# Shaping a minibinder against the ThsB TIR-like domain

The surface this binder covers on ThsB, a TIR-like protein of the bacterial Thoeris defence system, is a helix lying beside a short strand, with aromatic side chains between them and charged ones around the rim. A computational model judges predicted interfaces throughout, so every structure and change in binding is calculated, not measured.

Target: MAYRNKTYVIFDGDNDMWAYARMKGWKALKNIDFNFIDAHDLKPLTKQAKSEDYIKGRLSERLKNAKQVIVLVGEKTKNLYRFVRWEIQQSINLDLPIVVANLNKEREIDGVLCPAILKGANAMHISFRMKMIKHALDDWPPYYKSSVDKSESNNWRYKESVYKNLGLND

Starting binder: SLYEYLRERGIAARTISEAIEALEEEVREGRLSGRERRRVERWIRDLERVLRRKMREIIEPPE

This is the structural model for those sequences.
Amino acid sequence: MAYRNKTYVIFDGDNDMWAYARMKGWKALKNIDFNFIDAHDLKPLTKQAKSEDYIKGRLSERLKNAKQVIVLVGEKTKNLYRFVRWEIQQSINLDLPIVVANLNKEREIDGVLCPAILKGANAMHISFRMKMIKHALDDWPPYYKSSVDKSESNNWRYKESVYKNLGLND
Amino acid sequence: SLYEYLRERGIAARTISEAIEALEEEVREGRLSGRERRRVERWIRDLERVLRRKMREIIEPPE
């Protein structure tokens, strides 16, 4: 199941930790075998005066071990040029499948909040809902690898019927 | 048949994506013969075609 693949989570560690914590809680409460990795443990290294290049080297190693990426888009995510933007760029360079989950629940690309680097990057944009994240992390990565032409520059979304079938039209 | 192949190996796959993942893991583990490896790789490609058709019905670019 593709959602069990090693998934690198990119998010605003200052404002959106609650969302990442909720994702980890879904594994425990719903018995879903998500396999999330992130760079959260590298923040103490910056406090230990490690260079930005050193930290980026560590992030690169983790990204090379990931099979897919999820980006959590909150209110300030697009302003994080130091690590978040860089992590997204590296994910694109590695041709990793990217799912974008909007914390405000938008079901398609958020034209205001989405980091500019993701616009036209053939990412799949979804609402931050557990069943939708599981669905997208299962279906999008194999489709991206087999079927998306790199000459395309789309902002992909699921049709509303997918959300309805998952019971998310509450 | 692919269904019998999965059953004989105790591989549970309820969706097309689960089947693709399981077969890719079989290839990655490197225990398949050259002939069996090519057969499994063919099944992966066939499943990817089925997935592509299904996905095209449920995803879209924004207007």
């Amino acid at each position: 199941m593709a959602y069990r693949n090693k998934t690198y989570v990119i998010f605003d560690g200052d404002n959106d930790m609650w969302a990442y914590a909720r994702m980890k809680g879904w594994k425990a409460l719903k018995n879903i075998d998500f396999n999330f990795i992130d760079a959260h443990d590298l923040k103490p290294l910056t406090k230990q005066a490690k260079s930005e290049d050193y930290i980026k080297g560590r992030l690169s190693e983790r990204l090379k071990n990931a099979k897919q990426v999820i980006v959590l888009v909150g209110e300030k995510t697009k302003n994080l040029y130091r690590f978040v933007r860089w992590e997204i760029q590296q994910s694109i360079n590695l041709d990793l499948p990217i799912v974008v989950a909007n914390l405000n629940k938008e079901r398609e690309i958020d034209g205001v909040l989405c980091p500019a680097i993701l616009k036209g990057a053939n990412a799949m944009h979804i609402s931050f809902r557990m069943k939708m994240i599981k669905h997208a992390l299962d279906d999008w990565p194999p489709y991206y690898k087999s079927s998306v032409d790199k000459s395309e520059s789309n902002n992909w979304r699921y049709k509303e019927s997918v959300y309805k079938n998952l019971g998310l039209n509450d | 048949s692919l269904y019998e192949y999965l059953r004989e190996r105790g591989i549970a796959a309820r969706t097309i994506s689960e089947a693709i993942e399981a077969l890719e893991e079989e290839v990655r583990e490197g225990r398949l013969s050259g002939r069996e490896r090519r057969r499994v790789e063919r099944w992966i490609r066939d499943l990817e075609r089925v997935l592509r058709r299904k996905m095209r019905e449920i995803i879209e670019p924004p207007e």

The 63-residue binder sets its second and third helices against the target, then extends a short strand alongside the target's Arg157 and Lys159. Mutations always refer to the binder.

## Step 1: Glu57Asn

Glu57, late in the third helix, hydrogen-bonds through its backbone to the target's Lys159. With asparagine, the design is predicted to bind far worse and finds no reliable placement. Asparagine could make the same bond, so the contacts leave this unexplained.

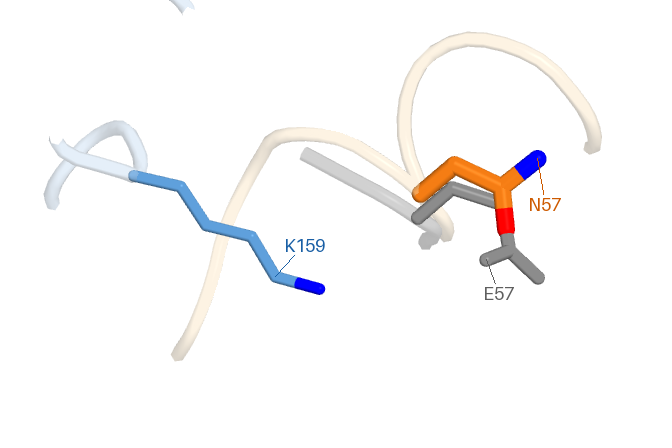
Glu57Asn beside Lys159, with the old side chain gray, the new one orange and target residues blue. Each close-up shows one of several predicted models, with close polar atoms joined by dashes; the discussion ignores those that don't recur across predictions.

## Step 2: Arg52Glu

Arg52, in the same helix, rests against the target's Tyr143 and Ser147 and hydrogen-bonds to the serine. Predicted binding is essentially unchanged. Glutamate loses the bond but touches both residues, suggesting that charge matters little here. The starting design stays.

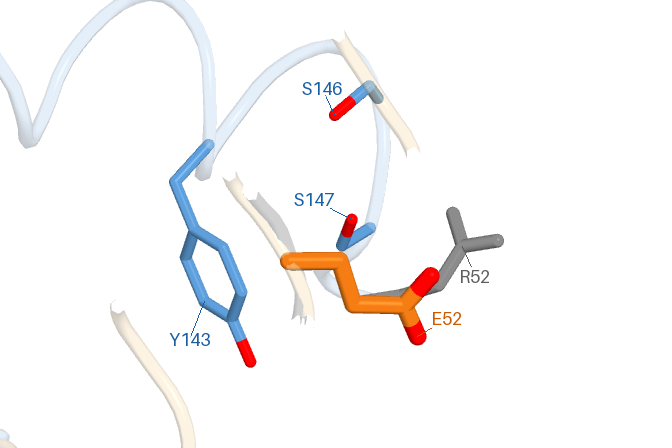
Arg52Glu near the target's Tyr143, Ser146 and Ser147.

## Step 3: Thr15Phe + Ile59Tyr + Glu60Gln

Loop residue Thr15 grazes the target's Asp138. On the binder's strand, Ile59 nestles among the target's Met124, Tyr143, Trp156 and Tyr158, while Glu60 makes a backbone hydrogen bond and a salt bridge with Arg157. The modelled interface deteriorates sharply, leaving no dependable pose. Tyrosine may crowd the pocket and glutamine lacks the charge, but their effects cannot be separated.

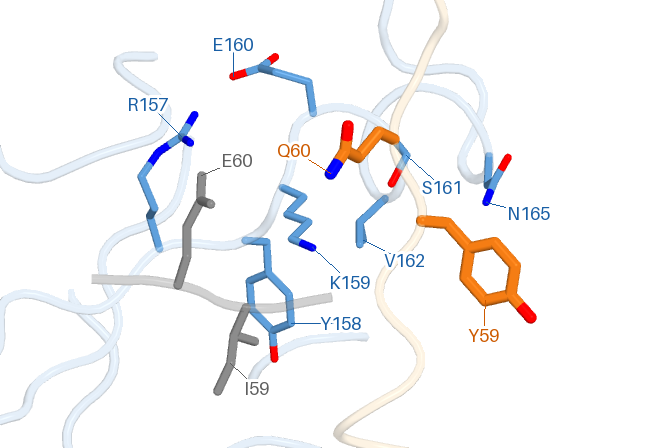
Ile59Tyr + Glu60Gln, overlaid on the earlier pose near the target's Arg157, Tyr158 and Lys159.

## Step 4: Pro62Gly

Pro62, just past the strand, leans on the target's Asn155. The variant is predicted to bind better and becomes the best design so far. Gly62 forms a backbone hydrogen bond with Asn155. Glycine has the amide hydrogen and flexibility that proline lacks, which probably lets the strand pairing extend.

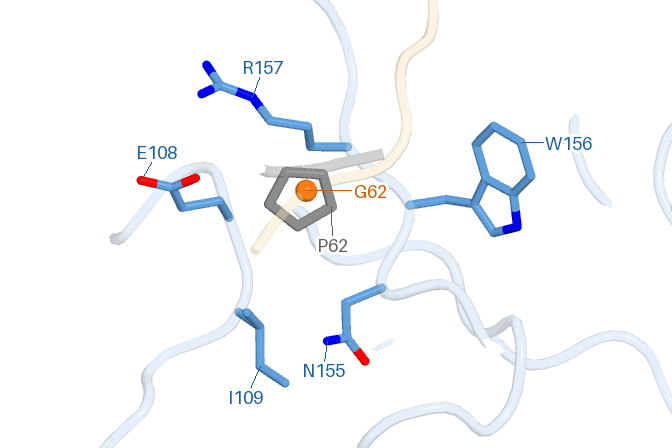
Pro62Gly beside the target's Asn155, Trp156 and Arg157.

## Step 5: Ile59Leu + Pro61Ile

Ile59 fills the aromatic pocket, and Pro61 lies against the target's Asn154 and Trp156. The predicted effect is strongly negative, with no trustworthy placement. Both replacements are hydrophobic, so shape or backbone preference may matter at either position.

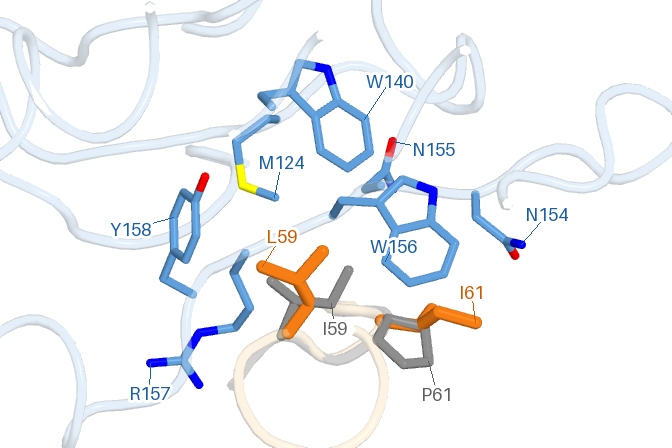
Ile59Leu + Pro61Ile near the target's Met124, Asn154, Trp156 and Tyr158.

## Step 6: Ile59Ser + Glu60Arg

These mutations replace the pocket residue and the salt-bridge partner of the target's Arg157. Predicted binding is greatly reduced, and the model cannot seat the binder with confidence. Serine would leave the pocket underfilled, while arginine would face the like charges of Arg157 and Lys159; either could be responsible.

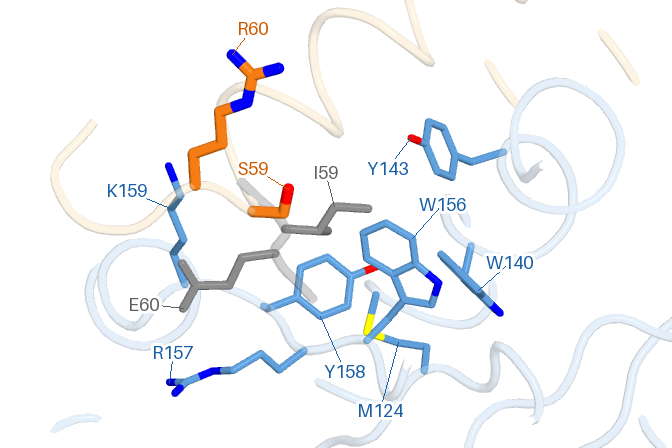
Ile59Ser + Glu60Arg, overlaid on the earlier pose near the target's Trp156, Arg157, Tyr158 and Lys159.

## Step 7: Ile59Ala

Here Ile59, with its contacts to the target's methionine and aromatic rings, changes alone. The design is predicted to bind more weakly. Alanine only brushes the pocket, the binder shifts, and its Ser17 loses hold of the target's Asp138. Isoleucine's bulk apparently helps position the whole binder.

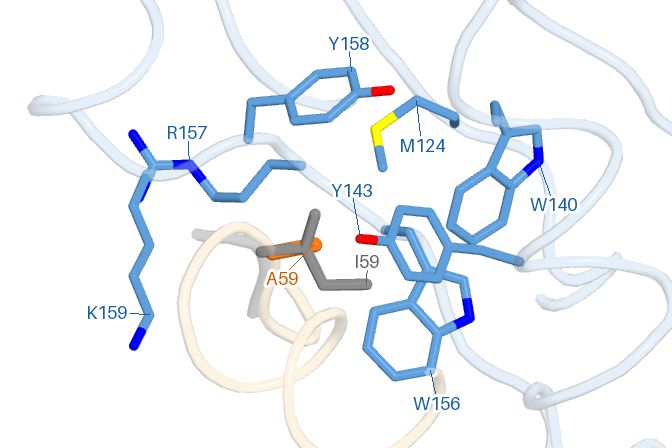
Ile59Ala among the target's Met124, Tyr143, Trp156 and Tyr158.

## Step 8: Glu57Trp

Glu57, whose backbone bonds to the target's Lys159, now becomes a large aromatic. The modelled interface deteriorates badly and no convincing pose emerges. With both asparagine and tryptophan faring poorly, glutamate may support the local conformation or complement the lysine's charge, though the contacts establish neither.

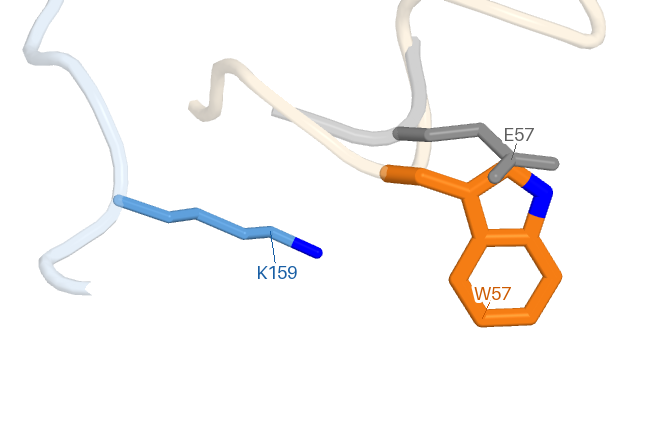
Glu57Trp beside the target's Lys159.

## Step 9: Ile59Ala + Glu63Asp

The pocket isoleucine is trimmed again, along with terminal Glu63, which skims the target's Asn155. The predicted effect is negative. The binder shifts as in step 7, and Asp63 sits near the like charge of the target's Glu108. Ala59 alone could account for the loss.

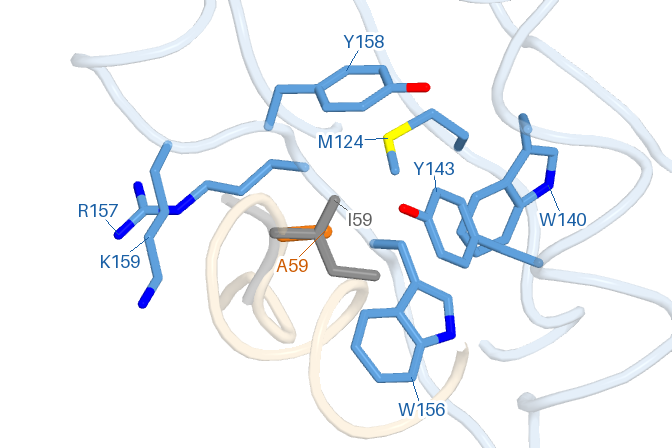
Ile59Ala within the target pocket of Met124, Trp140, Tyr143, Trp156 and Tyr158.

## Step 10: Glu21Ile + Ile59Val

Glu21, in the second helix, now only lightly touches the target's Met1 and Asn5, while Ile59 occupies the pocket. This pair is predicted to bind worse. Ile21 meets the target's Tyr3 and Arg4, and Val59 keeps isoleucine's partners, but the third helix loses some contact. Valine may fit less snugly, although either mutation could be the cause.

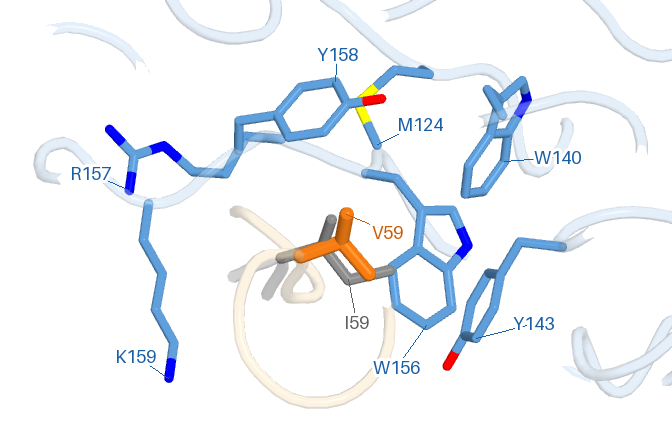
Ile59Val facing the target's Met124, Tyr143, Trp156 and Tyr158.

## Step 11: Met55Ser

Met55 reaches from the third helix to the target's Asp139, Trp140, Tyr143 and Tyr158. With serine, predicted binding is much reduced and the placement becomes uncertain. A short polar side chain presumably cannot cover the rings as long, flexible methionine does.

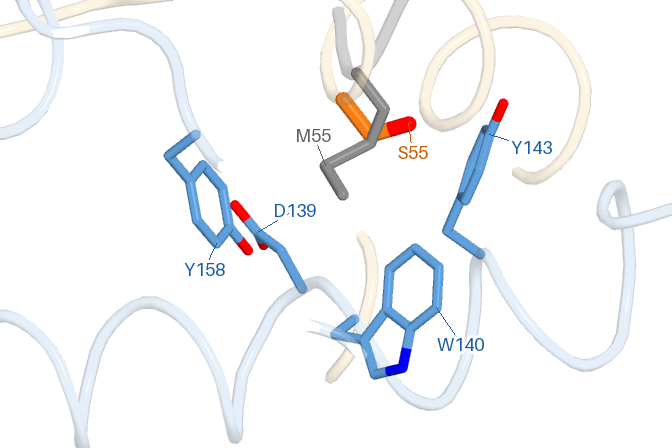
Met55Ser, overlaid on the earlier pose by the target's Asp139, Trp140, Tyr143 and Tyr158.

## Step 12: Glu29Arg + Leu51Arg + Ile58Glu

Glu29 has no lasting target contact. Leu51 touches the target's Pro142 and Tyr143, and Ile58 lies against Tyr158 and Val162, with a backbone bond to Lys159. The modelled interface improves, and all three mutations are carried forward.

Arg29 stays clear of the target, and Arg51 meets Asp139 and Pro142. Glu58 retains isoleucine's contacts and adds a hydrogen bond to His135, despite the nearby negative charge of Asp139. The binder's Glu18 also gains a salt bridge to Lys134. Long polar side chains may suit this rim, but no single mutation can claim the gain.

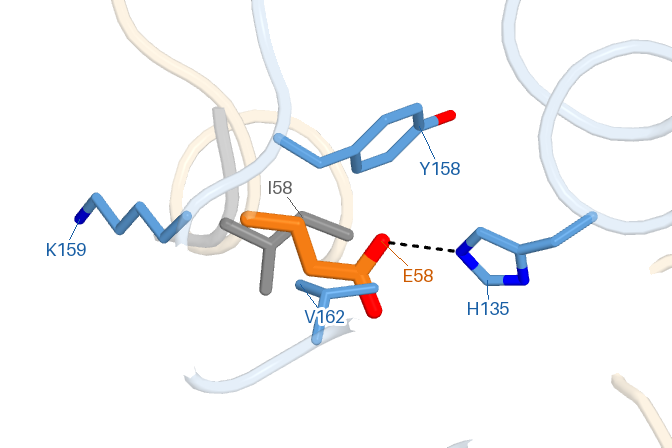
Ile58Glu among the target's His135, Tyr158, Lys159 and Val162.

## Step 13: Ala12Lys + Glu21Met

Ala12 sits in a loop without steady target contact, and Glu21 now just grazes the target's Arg4. The variant is predicted to bind more tightly and takes over as the best design so far. Lys12 makes no steady contact either, while Met21 settles against Arg4 and the binder's Glu18 gains a salt bridge to that arginine. Those contacts plausibly help, though the mutations were not tested separately.

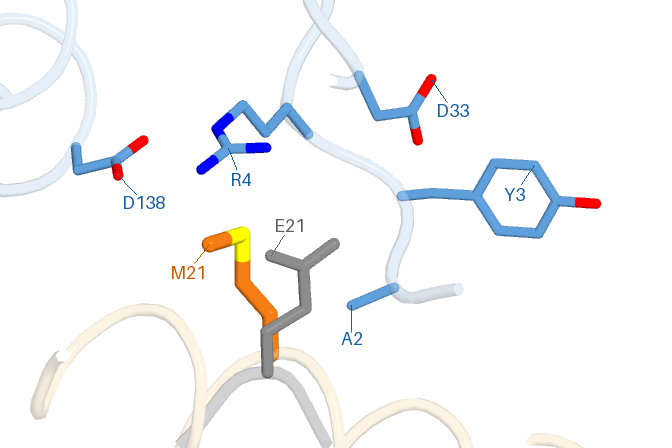
Glu21Met near the target's Tyr3, Arg4 and Asp138.

## Step 14: Arg56Phe

Arg56, in the third helix, has come to rest on the target's Tyr143. With phenylalanine, the design is predicted to bind worse. The new ring touches the same tyrosine, so the contacts offer no clear reason.

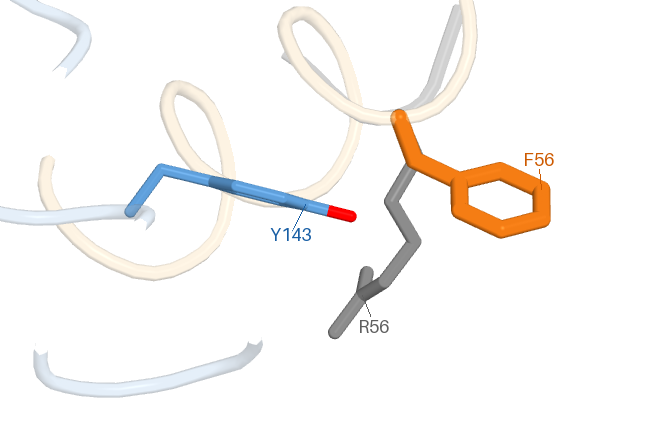
Arg56Phe against the target's Tyr143.

## Step 15: Glu18Trp + Ile59Gln + Pro61Gly

Glu18 forms salt bridges with the target's Arg4 and Lys134, Ile59 fills the pocket, now also touching Trp140, and Pro61 lies against Asn154 and Trp156. Predicted binding is severely reduced, with no credible pose. Lost charge pairing, a polar group in the pocket and a looser strand could each contribute.

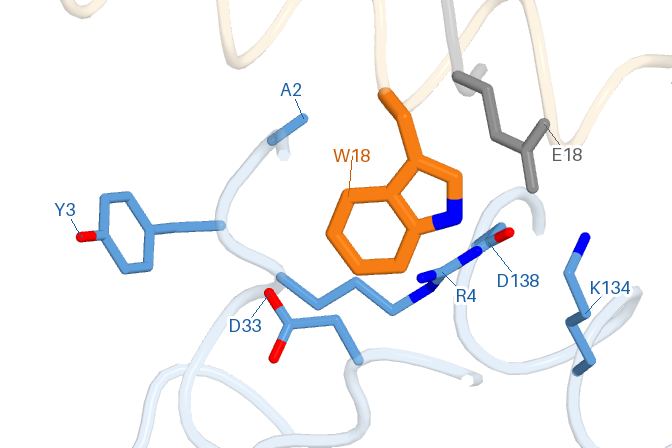
Glu18Trp, overlaid on the earlier pose near the target's Arg4, Lys134 and Asp138.

## Step 16: Glu18Asn

Glu18 changes alone, at a site where it pairs with the target's Arg4 and Lys134 but also neighbours acidic Asp138. The predicted effect is negative. Shorter, neutral asparagine hardly reaches these residues, suggesting that the salt bridges outweigh any repulsion from Asp138.

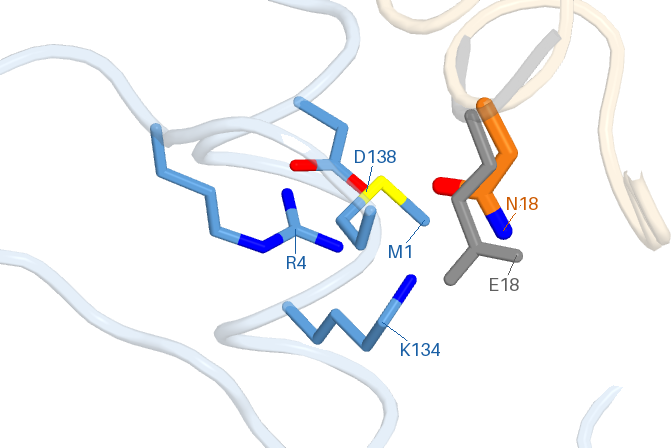
Glu18Asn near the target's Arg4, Lys134 and Asp138.

## What this target wants

The best design overall comes from step 13 and carries Ala12Lys + Glu21Met + Glu29Arg + Leu51Arg + Ile58Glu + Pro62Gly. It is predicted to bind far better than the start, with a confidently modelled interface.

Final binder: SLYEYLRERGIKARTISEAIMALEEEVRRGRLSGRERRRVERWIRDLERVRRRKMREEIEPGE

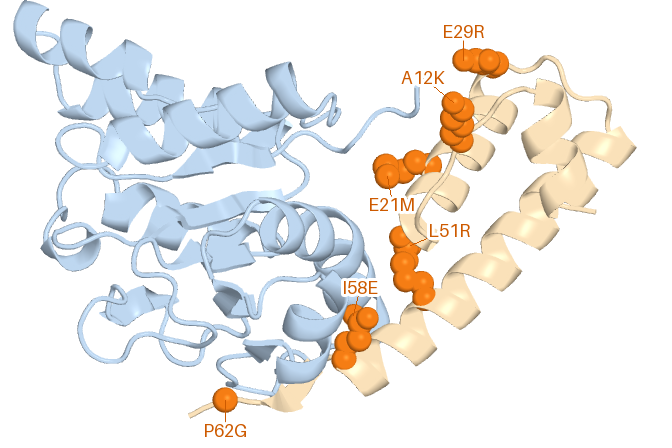
The final complex, with the target pale blue, the binder pale orange and the mutated side chains as orange spheres.

The predictions favor a hydrophobic centre, with the binder's Met55 and Ile59 against the target's Trp140, Tyr143 and Tyr158. Beside it, they favor backbone pairing along the target's strand, extended to Asn155 by glycine at binder position 62. Glu60 and Pro61 belong to this arrangement, though neither was changed alone.

At the rim, they favor glutamate at binder position 18, between the target's Arg4 and Lys134, and keeping Glu57 and Arg56 for less obvious reasons. Met21, Arg51 and Glu58 are supported only in combination, while position 52 accepts either charge. The main things to avoid are shrinking Met55 or Ile59, replacing Glu57 and removing the charge at position 18.